Biochemist: The target is SsrA-binding protein: MTKKKAHKPGSATIALNKRARHEYFIEEEFEAGLALQGWEVKSLRAGKANISDSYVLLRDGEAFLFGANITPMAVASTHVVCDPTRTRKLLLNQRELDSLYGRVNREGYTVVALSLYWKNAWCKVKIGVAKGKKQHDKRSDIKEREWQVDKARIMKNAHR

The starting minibinder is: GMSEEERELLLEFLDALYEFYKQNKSFPRRMFRNMLRRAAKGVDNYDSMSEAEKAAFIAKLRRFVRRMKRFLAGPGGSGYDPEDDAALAQ

Co-folded model of the target and the binder:
Amino acid sequence: MTKKKAHKPGSATIALNKRARHEYFIEEEFEAGLALQGWEVKSLRAGKANISDSYVLLRDGEAFLFGANITPMAVASTHVVCDPTRTRKLLLNQRELDSLYGRVNREGYTVVALSLYWKNAWCKVKIGVAKGKKQHDKRSDIKEREWQVDKARIMKNAHR
Amino acid sequence: GMSEEERELLLEFLDALYEFYKQNKSFPRRMFRNMLRRAAKGVDNYDSMSEAEKAAFIAKLRRFVRRMKRFLAGPGGSGYDPEDDAALAQ
């Protein structure tokens, strides 16, 4: 029997990103809404989600959950085009967005998705401002010349 | 070795990954390096893969290219469908 999370009034876990807390120090957490299509809601109720390969991308003053998988139920897919890994908009207030952009752009943090859950009738994503636990390369530009050398090497190996 | 069509996909993946990294400051350097390393390792090991493993590697490259290009087209530009923002999660 597959164990489903009990339906608690107010909150129920859909998916966890267990690796995130092992790989990153989480310095600040936010609760974001998630813009969903109807078929995705049905799939989430069935627990058909995986956020372990996802992360938060920032663009044009907005935030997006990138790479999260929501697997369509067979009935839903016959009626609507269902992209399991479509990019989904995160819903945050302006103060929260400004904070995330500042942390990422000026302080070099990344933003990870920690969990996906129901809060009443609404799907929420807990996201975390994060730094890797191990020493990492700081975010820096990759010079075009340096990149062309790496690309050429890989393409040469593909020819055999 | 990889076929001409598979090498074209690999080149498309590499170009897309680099462009994705440049345009998205929130995309971690660690993920760029990991994706690049996995692609390079897949290339180096390609001749040792079973046909099923080759197909899976190629499918992963193709899937990631589609996702990166879709995002680069922009949520506010072409490639982002405003209808994708269903109100049910609000």

Structural biologist: Every structure and outcome here is computed, with no binding measurements behind it.

Biochemist: The first candidate has R67V and L88W. Binder Arg67 rests against target Phe66, and binder Leu88 against target Val41. What does the pair do to the interaction?

Structural biologist: It is predicted to loosen it, so the starting design remains the incumbent. Valine keeps the Phe66 contact, while tryptophan moves to target Gln37 and Gly38, and binder Arg29 leaves target Ile142. Neither substitution can be blamed alone.

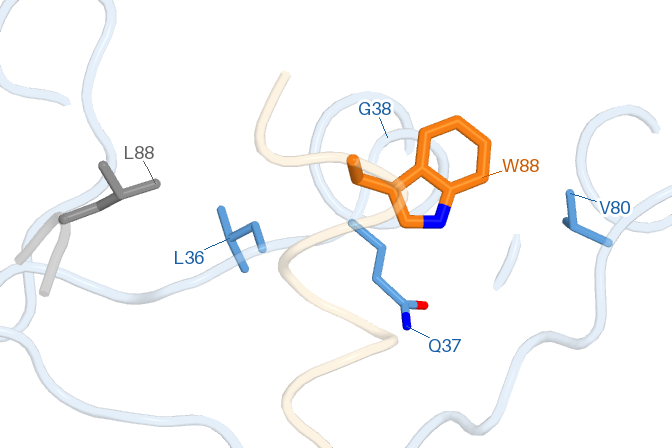
L88W near target Gln37 and Gly38, with the old side chain overlaid in gray, the new one orange and target residues blue. Only one of the repeated predictions is pictured each time, with dashes for its possible hydrogen bonds; only those that persist from model to model count as bonds in the text.

Biochemist: Do F27L and M31Q make a better or worse binder? The old residues touch target Leu57 and Tyr55, respectively.

Structural biologist: A better one, by prediction, and both carry forward. Binder Leu27 keeps Leu57, adds Tyr55 and hydrogen-bonds through its backbone to target Arg139. The glutamine stays on Tyr55. Leucine may fit this hydrophobic patch more easily than a rigid ring.

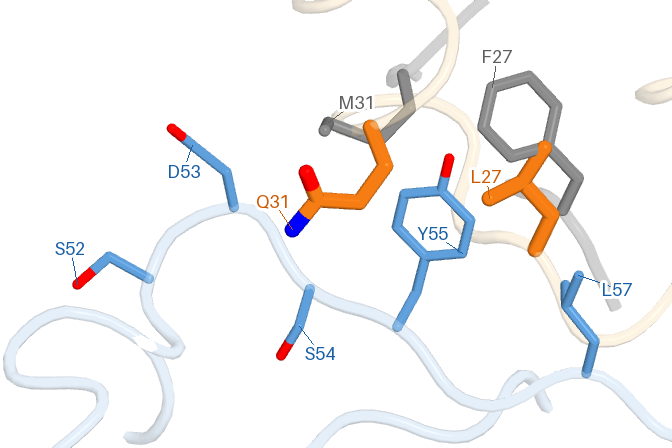
F27L and M31Q beside target Tyr55 and Leu57.

Biochemist: How does L72D with D84W rank against the incumbent? Binder Leu72's backbone bonds to target Arg59, and binder Asp84 currently has no stable partner.

Structural biologist: Below it in predicted binding. Aspartate forms a salt bridge with Arg59, and tryptophan lies against target Phe64 and Thr87. Binder Asp44 loses a backbone bond to target Arg160, but the contacts don't clearly explain the decline.

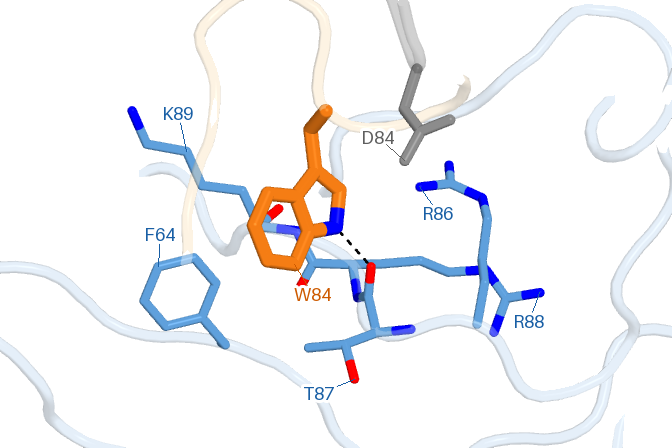
D84W near target Phe64 and Thr87, with the old binder overlaid.

Biochemist: Would binding suffer with L14D and E83Y? Binder Leu14, in the first helix, nestles among target Trp147, Lys151, Ile154 and Met155; binder Glu83 makes no lasting contact.

Structural biologist: Yes, predicted binding suffers severely. Neither new residue can be placed reliably. The likely cost is burying a charge against a greasy helix face, though the tyrosine may contribute.

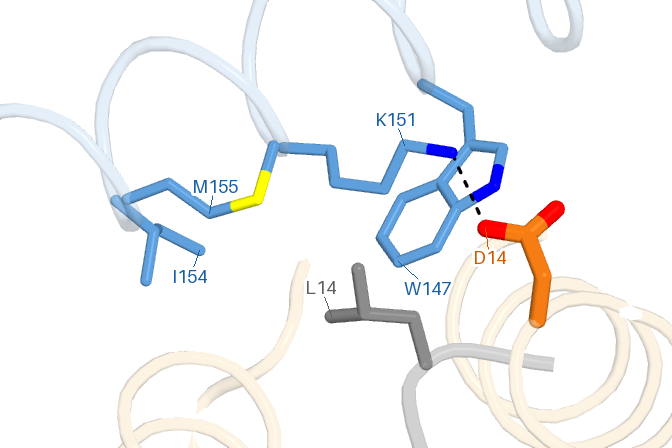
L14D with target Trp147, Lys151, Ile154 and Met155.

Biochemist: Would switching to K25P and P28S improve our hit? In this binder loop, Lys25's backbone bonds to target Arg139, and Pro28 touches target Tyr24 and Thr110.

Structural biologist: Yes, a predicted improvement, and it becomes the incumbent. The new proline meets target Val104, while serine keeps both of Pro28's contacts and adds a hydrogen bond to Tyr24. Relocating the proline may stiffen the loop in a more suitable shape.

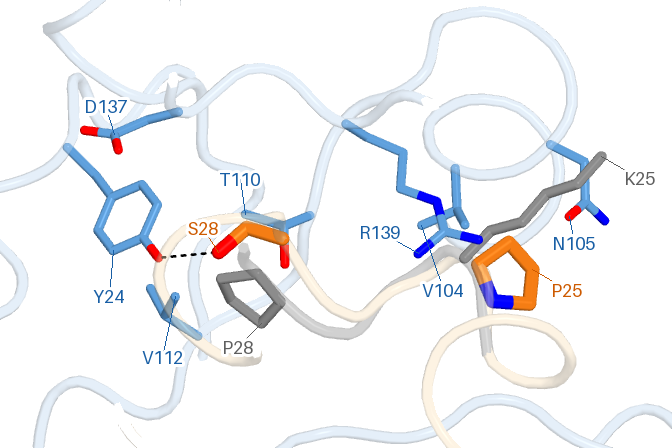
K25P and P28S with target Tyr24, Val104 and Thr110.

Biochemist: Tell me what N24D, D44E and L72R do to the interaction. In order, the old residues touch target Leu57, hydrogen-bond to target Asn157, and make that backbone bond to Arg59.

Structural biologist: They loosen it greatly in the model. All three only graze their partners, and binder Leu27 loses Leu57. A carboxylate beside leucine, or one arginine facing another, could be responsible.

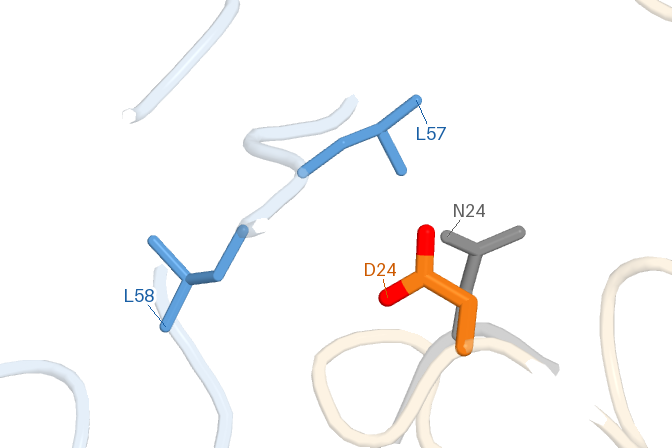
N24D beside target Leu57 and Leu58.

Biochemist: Is the binder better or worse with Y21L and L27R? Its Tyr21 touches target Arg139 and Ile142 and bonds to the backbone of target Ser140. Its Leu27 spans target Tyr55 and Leu57.

Structural biologist: Much worse, as computed. The new leucine retains only Ile142, the arginine merely brushes target Tyr109, and binder Tyr18 loses its hydrogen bonds. Removing tyrosine's hydroxyl and charging a hydrophobic site probably unsettle the region.

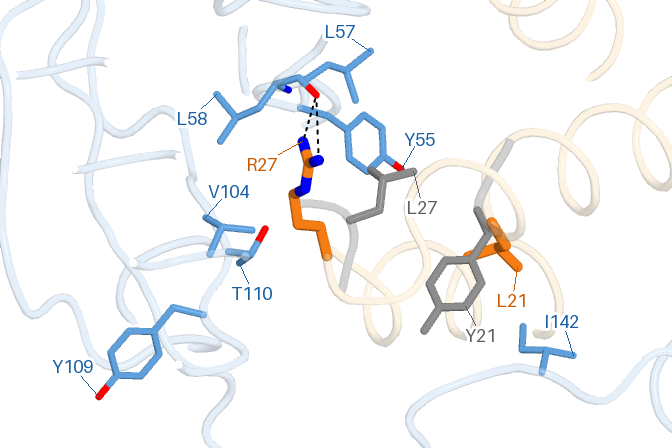
Y21L and L27R with target Tyr55, Leu57, Tyr109 and Ile142.

Biochemist: Where does L14F with D85F rank? Binder Leu14 sits on the target's Trp147 helix, and binder Asp85 touches target Ala35.

Structural biologist: Far below the incumbent in predicted binding. Binder Phe14 keeps leucine's neighbors, while Phe85 finds no stable partner. The ring at 14 may be too bulky, but the contacts don't settle that.

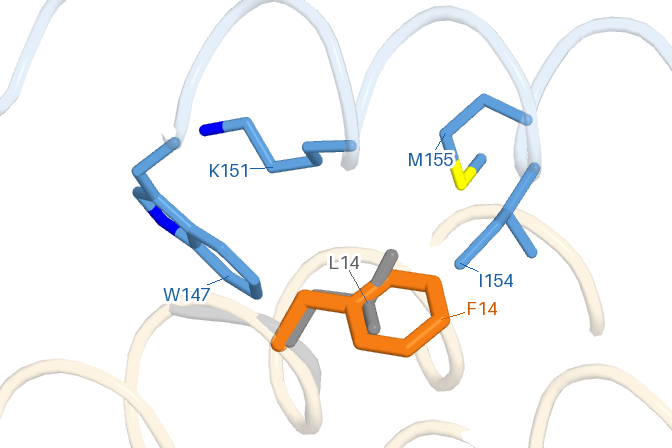
L14F among target Trp147, Lys151, Ile154 and Met155.

Biochemist: Would L10A and A73I hurt binding? Binder Leu10 lies against target Ile154 and Met155; binder Ala73 has no regular contact.

Structural biologist: Yes, binding is expected to suffer. The new alanine reaches only Met155, isoleucine gains no partner, and the binder's N-terminus loses its backbone bonds to the target. Alanine probably covers too little hydrophobic surface.

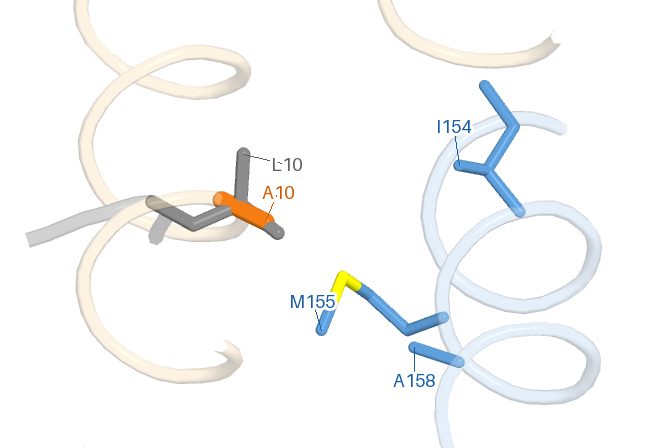
L10A near target Ile154 and Met155.

Biochemist: Would L10Q with D47P improve our hit? That replaces the same leucine, plus binder Asp47, which grazes target Arg160.

Structural biologist: No, a predicted setback. Glutamine also loses Ile154, the same N-terminal bonds go, and proline has no stable contact. Both results suggest position 10 prefers a sizable hydrophobic residue, although proline could also disturb the second helix.

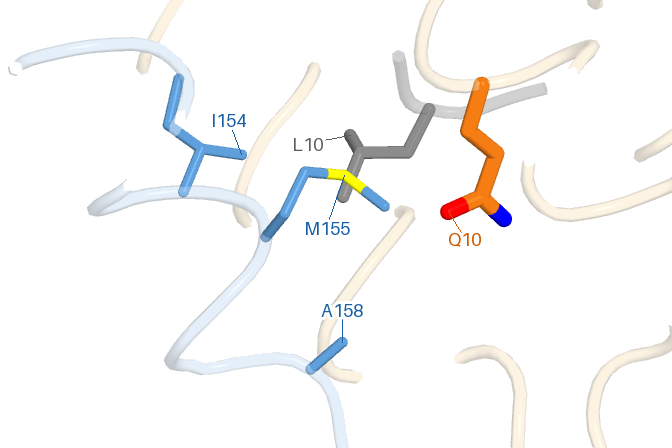
L10Q near target Ile154 and Met155.

Biochemist: What do L27A and D47E do to the interaction? Binder Leu27 engages target Tyr55, Leu57 and Arg139, while binder Asp47 skims target Arg160.

Structural biologist: They are predicted to loosen it sharply. Glutamate still skims Arg160, but alanine holds none of leucine's partners, and binder Pro25 and Ser26 leave target Val104. That suggests Leu27 anchors the whole loop.

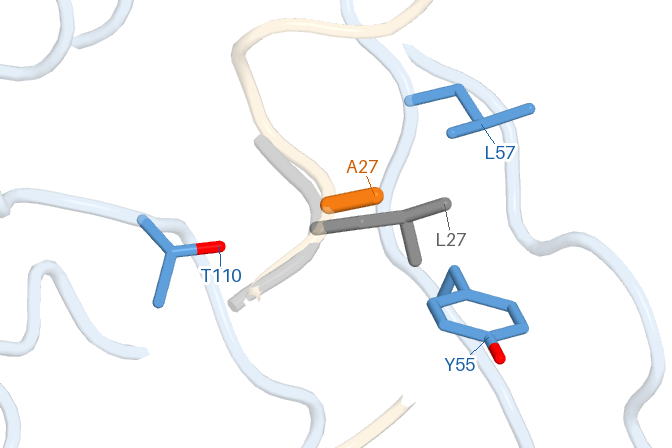
L27A with target Tyr55, Leu57 and Thr110.

Biochemist: Do G1K, L14M and L36I give a better or worse binder? Binder Gly1 pairs backbones with target Arg160, binder Leu14 sits on the Trp147 helix, and binder Leu36 touches target Trp147 and Ile154.

Structural biologist: A worse one, the model says. Lysine touches Arg160 without the backbone bond, methionine loses target Met155, and isoleucine loses Ile154. Shape may matter as well as hydrophobicity, but these effects can't be separated.

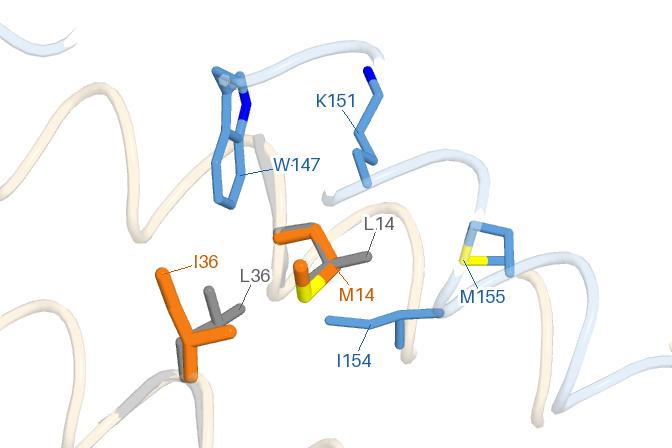
L14M and L36I with target Trp147, Ile154 and Met155.

Biochemist: How should Q31N with R33E be ranked? Binder Gln31 touches target Tyr55; binder Arg33 now has no consistent partner.

Structural biologist: Level with the incumbent in predicted binding, so neither is kept. Asparagine still reaches Tyr55, and glutamate only brushes target His136. The charge reversal is probably tolerated because that position is peripheral.

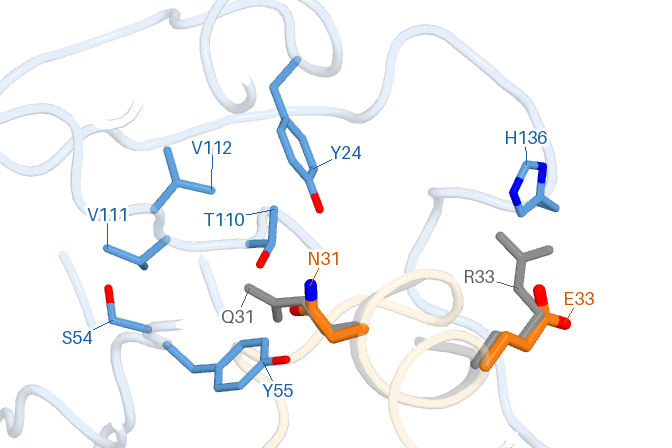
Q31N and R33E with target Tyr55 and His136.

Biochemist: Would binding suffer with L36Y and D85W? Binder Leu36 contacts target Trp147 and Ile154, and binder Asp85 contacts target Ala35.

Structural biologist: No, it is expected to hold steady, and the incumbent stays. Tyrosine keeps Trp147 and trades Ile154 for a hydrogen bond to target Asp150. Tryptophan meets target Val41 and pairs backbones with target Leu36. Gains and losses may cancel.

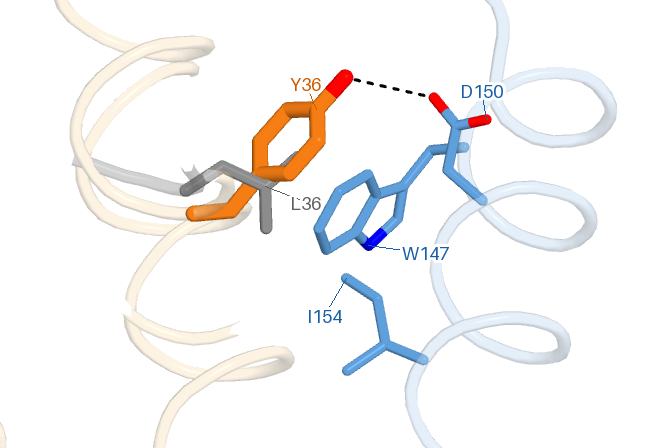
L36Y with target Trp147, Asp150 and Ile154.

Biochemist: Would adopting D47T and F71S improve our hit? Binder Asp47 grazes target Arg160. Binder Phe71, in the third helix, sits among target Leu57, Arg59, Phe64 and Thr87.

Structural biologist: No, a large predicted setback. Threonine still grazes Arg160, but serine retains just a faint contact with Leu57. Stripping the ring from that largely hydrophobic site is the likelier cause.

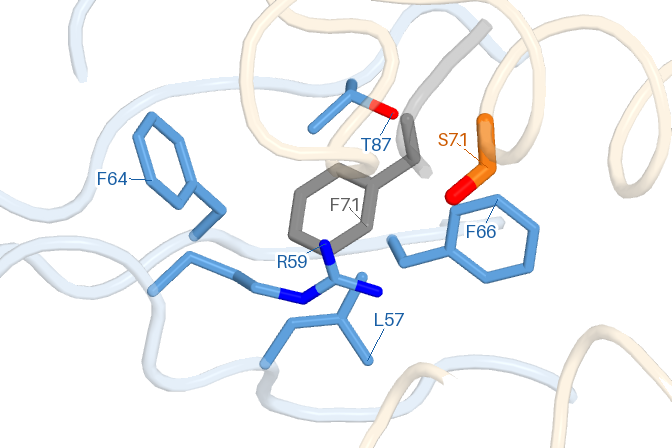
F71S with target Leu57, Arg59, Phe64 and Thr87.

Biochemist: What happens to the interaction with F71R and A89L? They replace that same phenylalanine and binder Ala89, which touches target Val41.

Structural biologist: The modelled interaction loosens drastically, with no reliable placement for either residue. Alongside the serine result, this suggests position 71 needs hydrophobic bulk. Arginine might also repel target Arg59.

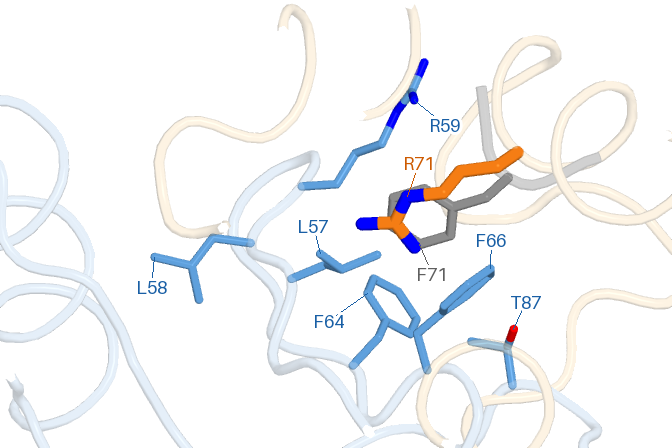
F71R laid onto the incumbent's pose, near target Leu57, Arg59 and Phe64.

Biochemist: Is the binder better or worse with G1E and M2W? The old residues pair backbones with target Arg160 and Ala158, respectively.

Structural biologist: Neither; predicted binding stays comparable, and the incumbent stands. Both bonds disappear, but glutamate rests against Arg160, and tryptophan against target Ala158 and His159. The new packing may compensate.

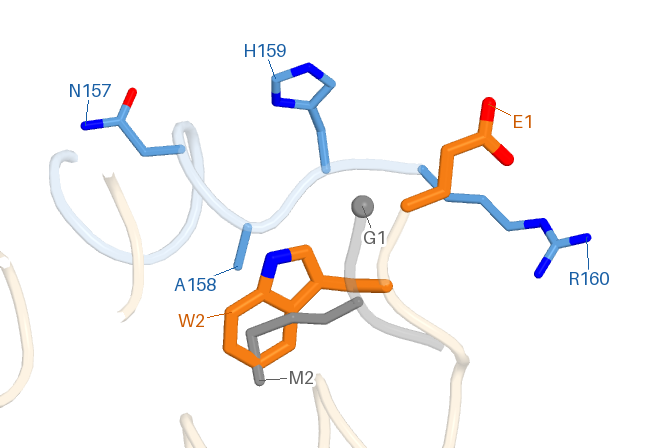
G1E and M2W with target Ala158, His159 and Arg160.

Biochemist: Where does the candidate with N34R, D47N and L72M rank? Binder Asn34 and Asp47 lightly touch target Arg19 and Arg160, respectively, and binder Leu72's backbone bonds to target Arg59.

Structural biologist: Above the incumbent in predicted binding, so all three are kept. Arginine forms a salt bridge with target Glu23, despite lying against the like-charged Arg19. Asparagine bonds to Arg160's backbone, while methionine hardly reaches Arg59. The new polar contacts plausibly outweigh that loss, though no substitution earns the credit alone.

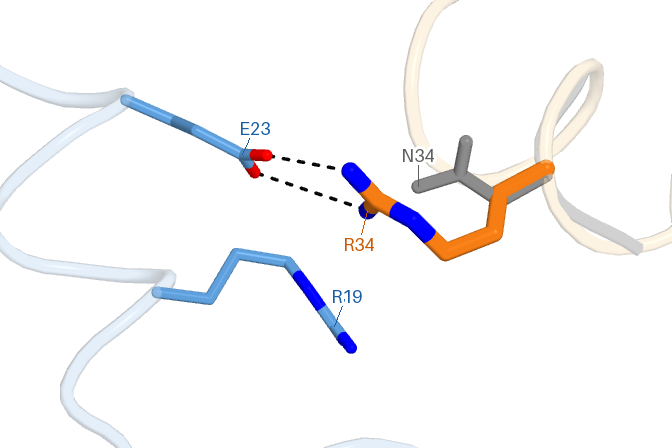
N34R with target Arg19 and Glu23.

Biochemist: Which design is best overall?

Structural biologist: That one, which is predicted to bind far better than the start. It carries K25P, F27L, P28S, M31Q, N34R, D47N and L72M: GMSEEERELLLEFLDALYEFYKQNPSLSRRQFRRMLRRAAKGVDNYNSMSEAEKAAFIAKLRRFVRRMKRFMAGPGGSGYDPEDDAALAQ

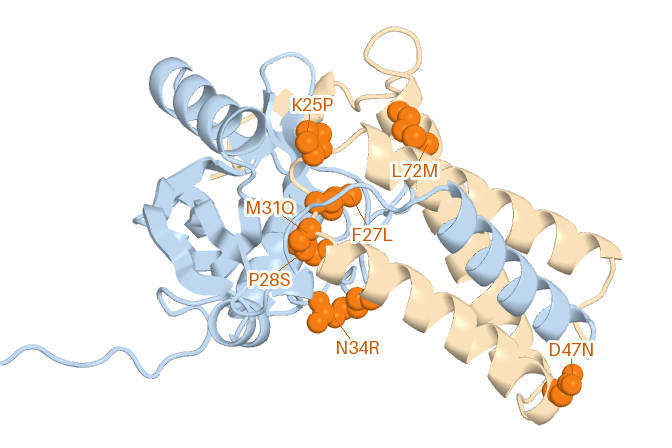
The final complex, with the target pale blue, the binder pale orange and the changed side chains as orange spheres.

Biochemist: What does this target want from a binder?

Structural biologist: The predictions favor three hydrophobic anchors, inferred from substitutions made in combination. These are leucine at binder position 14 against the target's Trp147 helix, leucine at 27 across target Tyr55 and Leu57, and phenylalanine at 71 beside target Leu57 and Phe64. Binder Leu10 extends the helix contact, while binder Tyr18 and Tyr21 combine packing and hydrogen bonds around target Ile142.

Around that core, they favor a binder loop with Pro25 and Ser28, and polar partners for target Glu23 and the Arg160 backbone. Binder positions 2, 31 and 33 appear more forgiving. The predictions argue against charging any anchor, shrinking 10, 27 or 71 to a small residue, or assuming that another hydrophobic side chain can stand in for Leu14.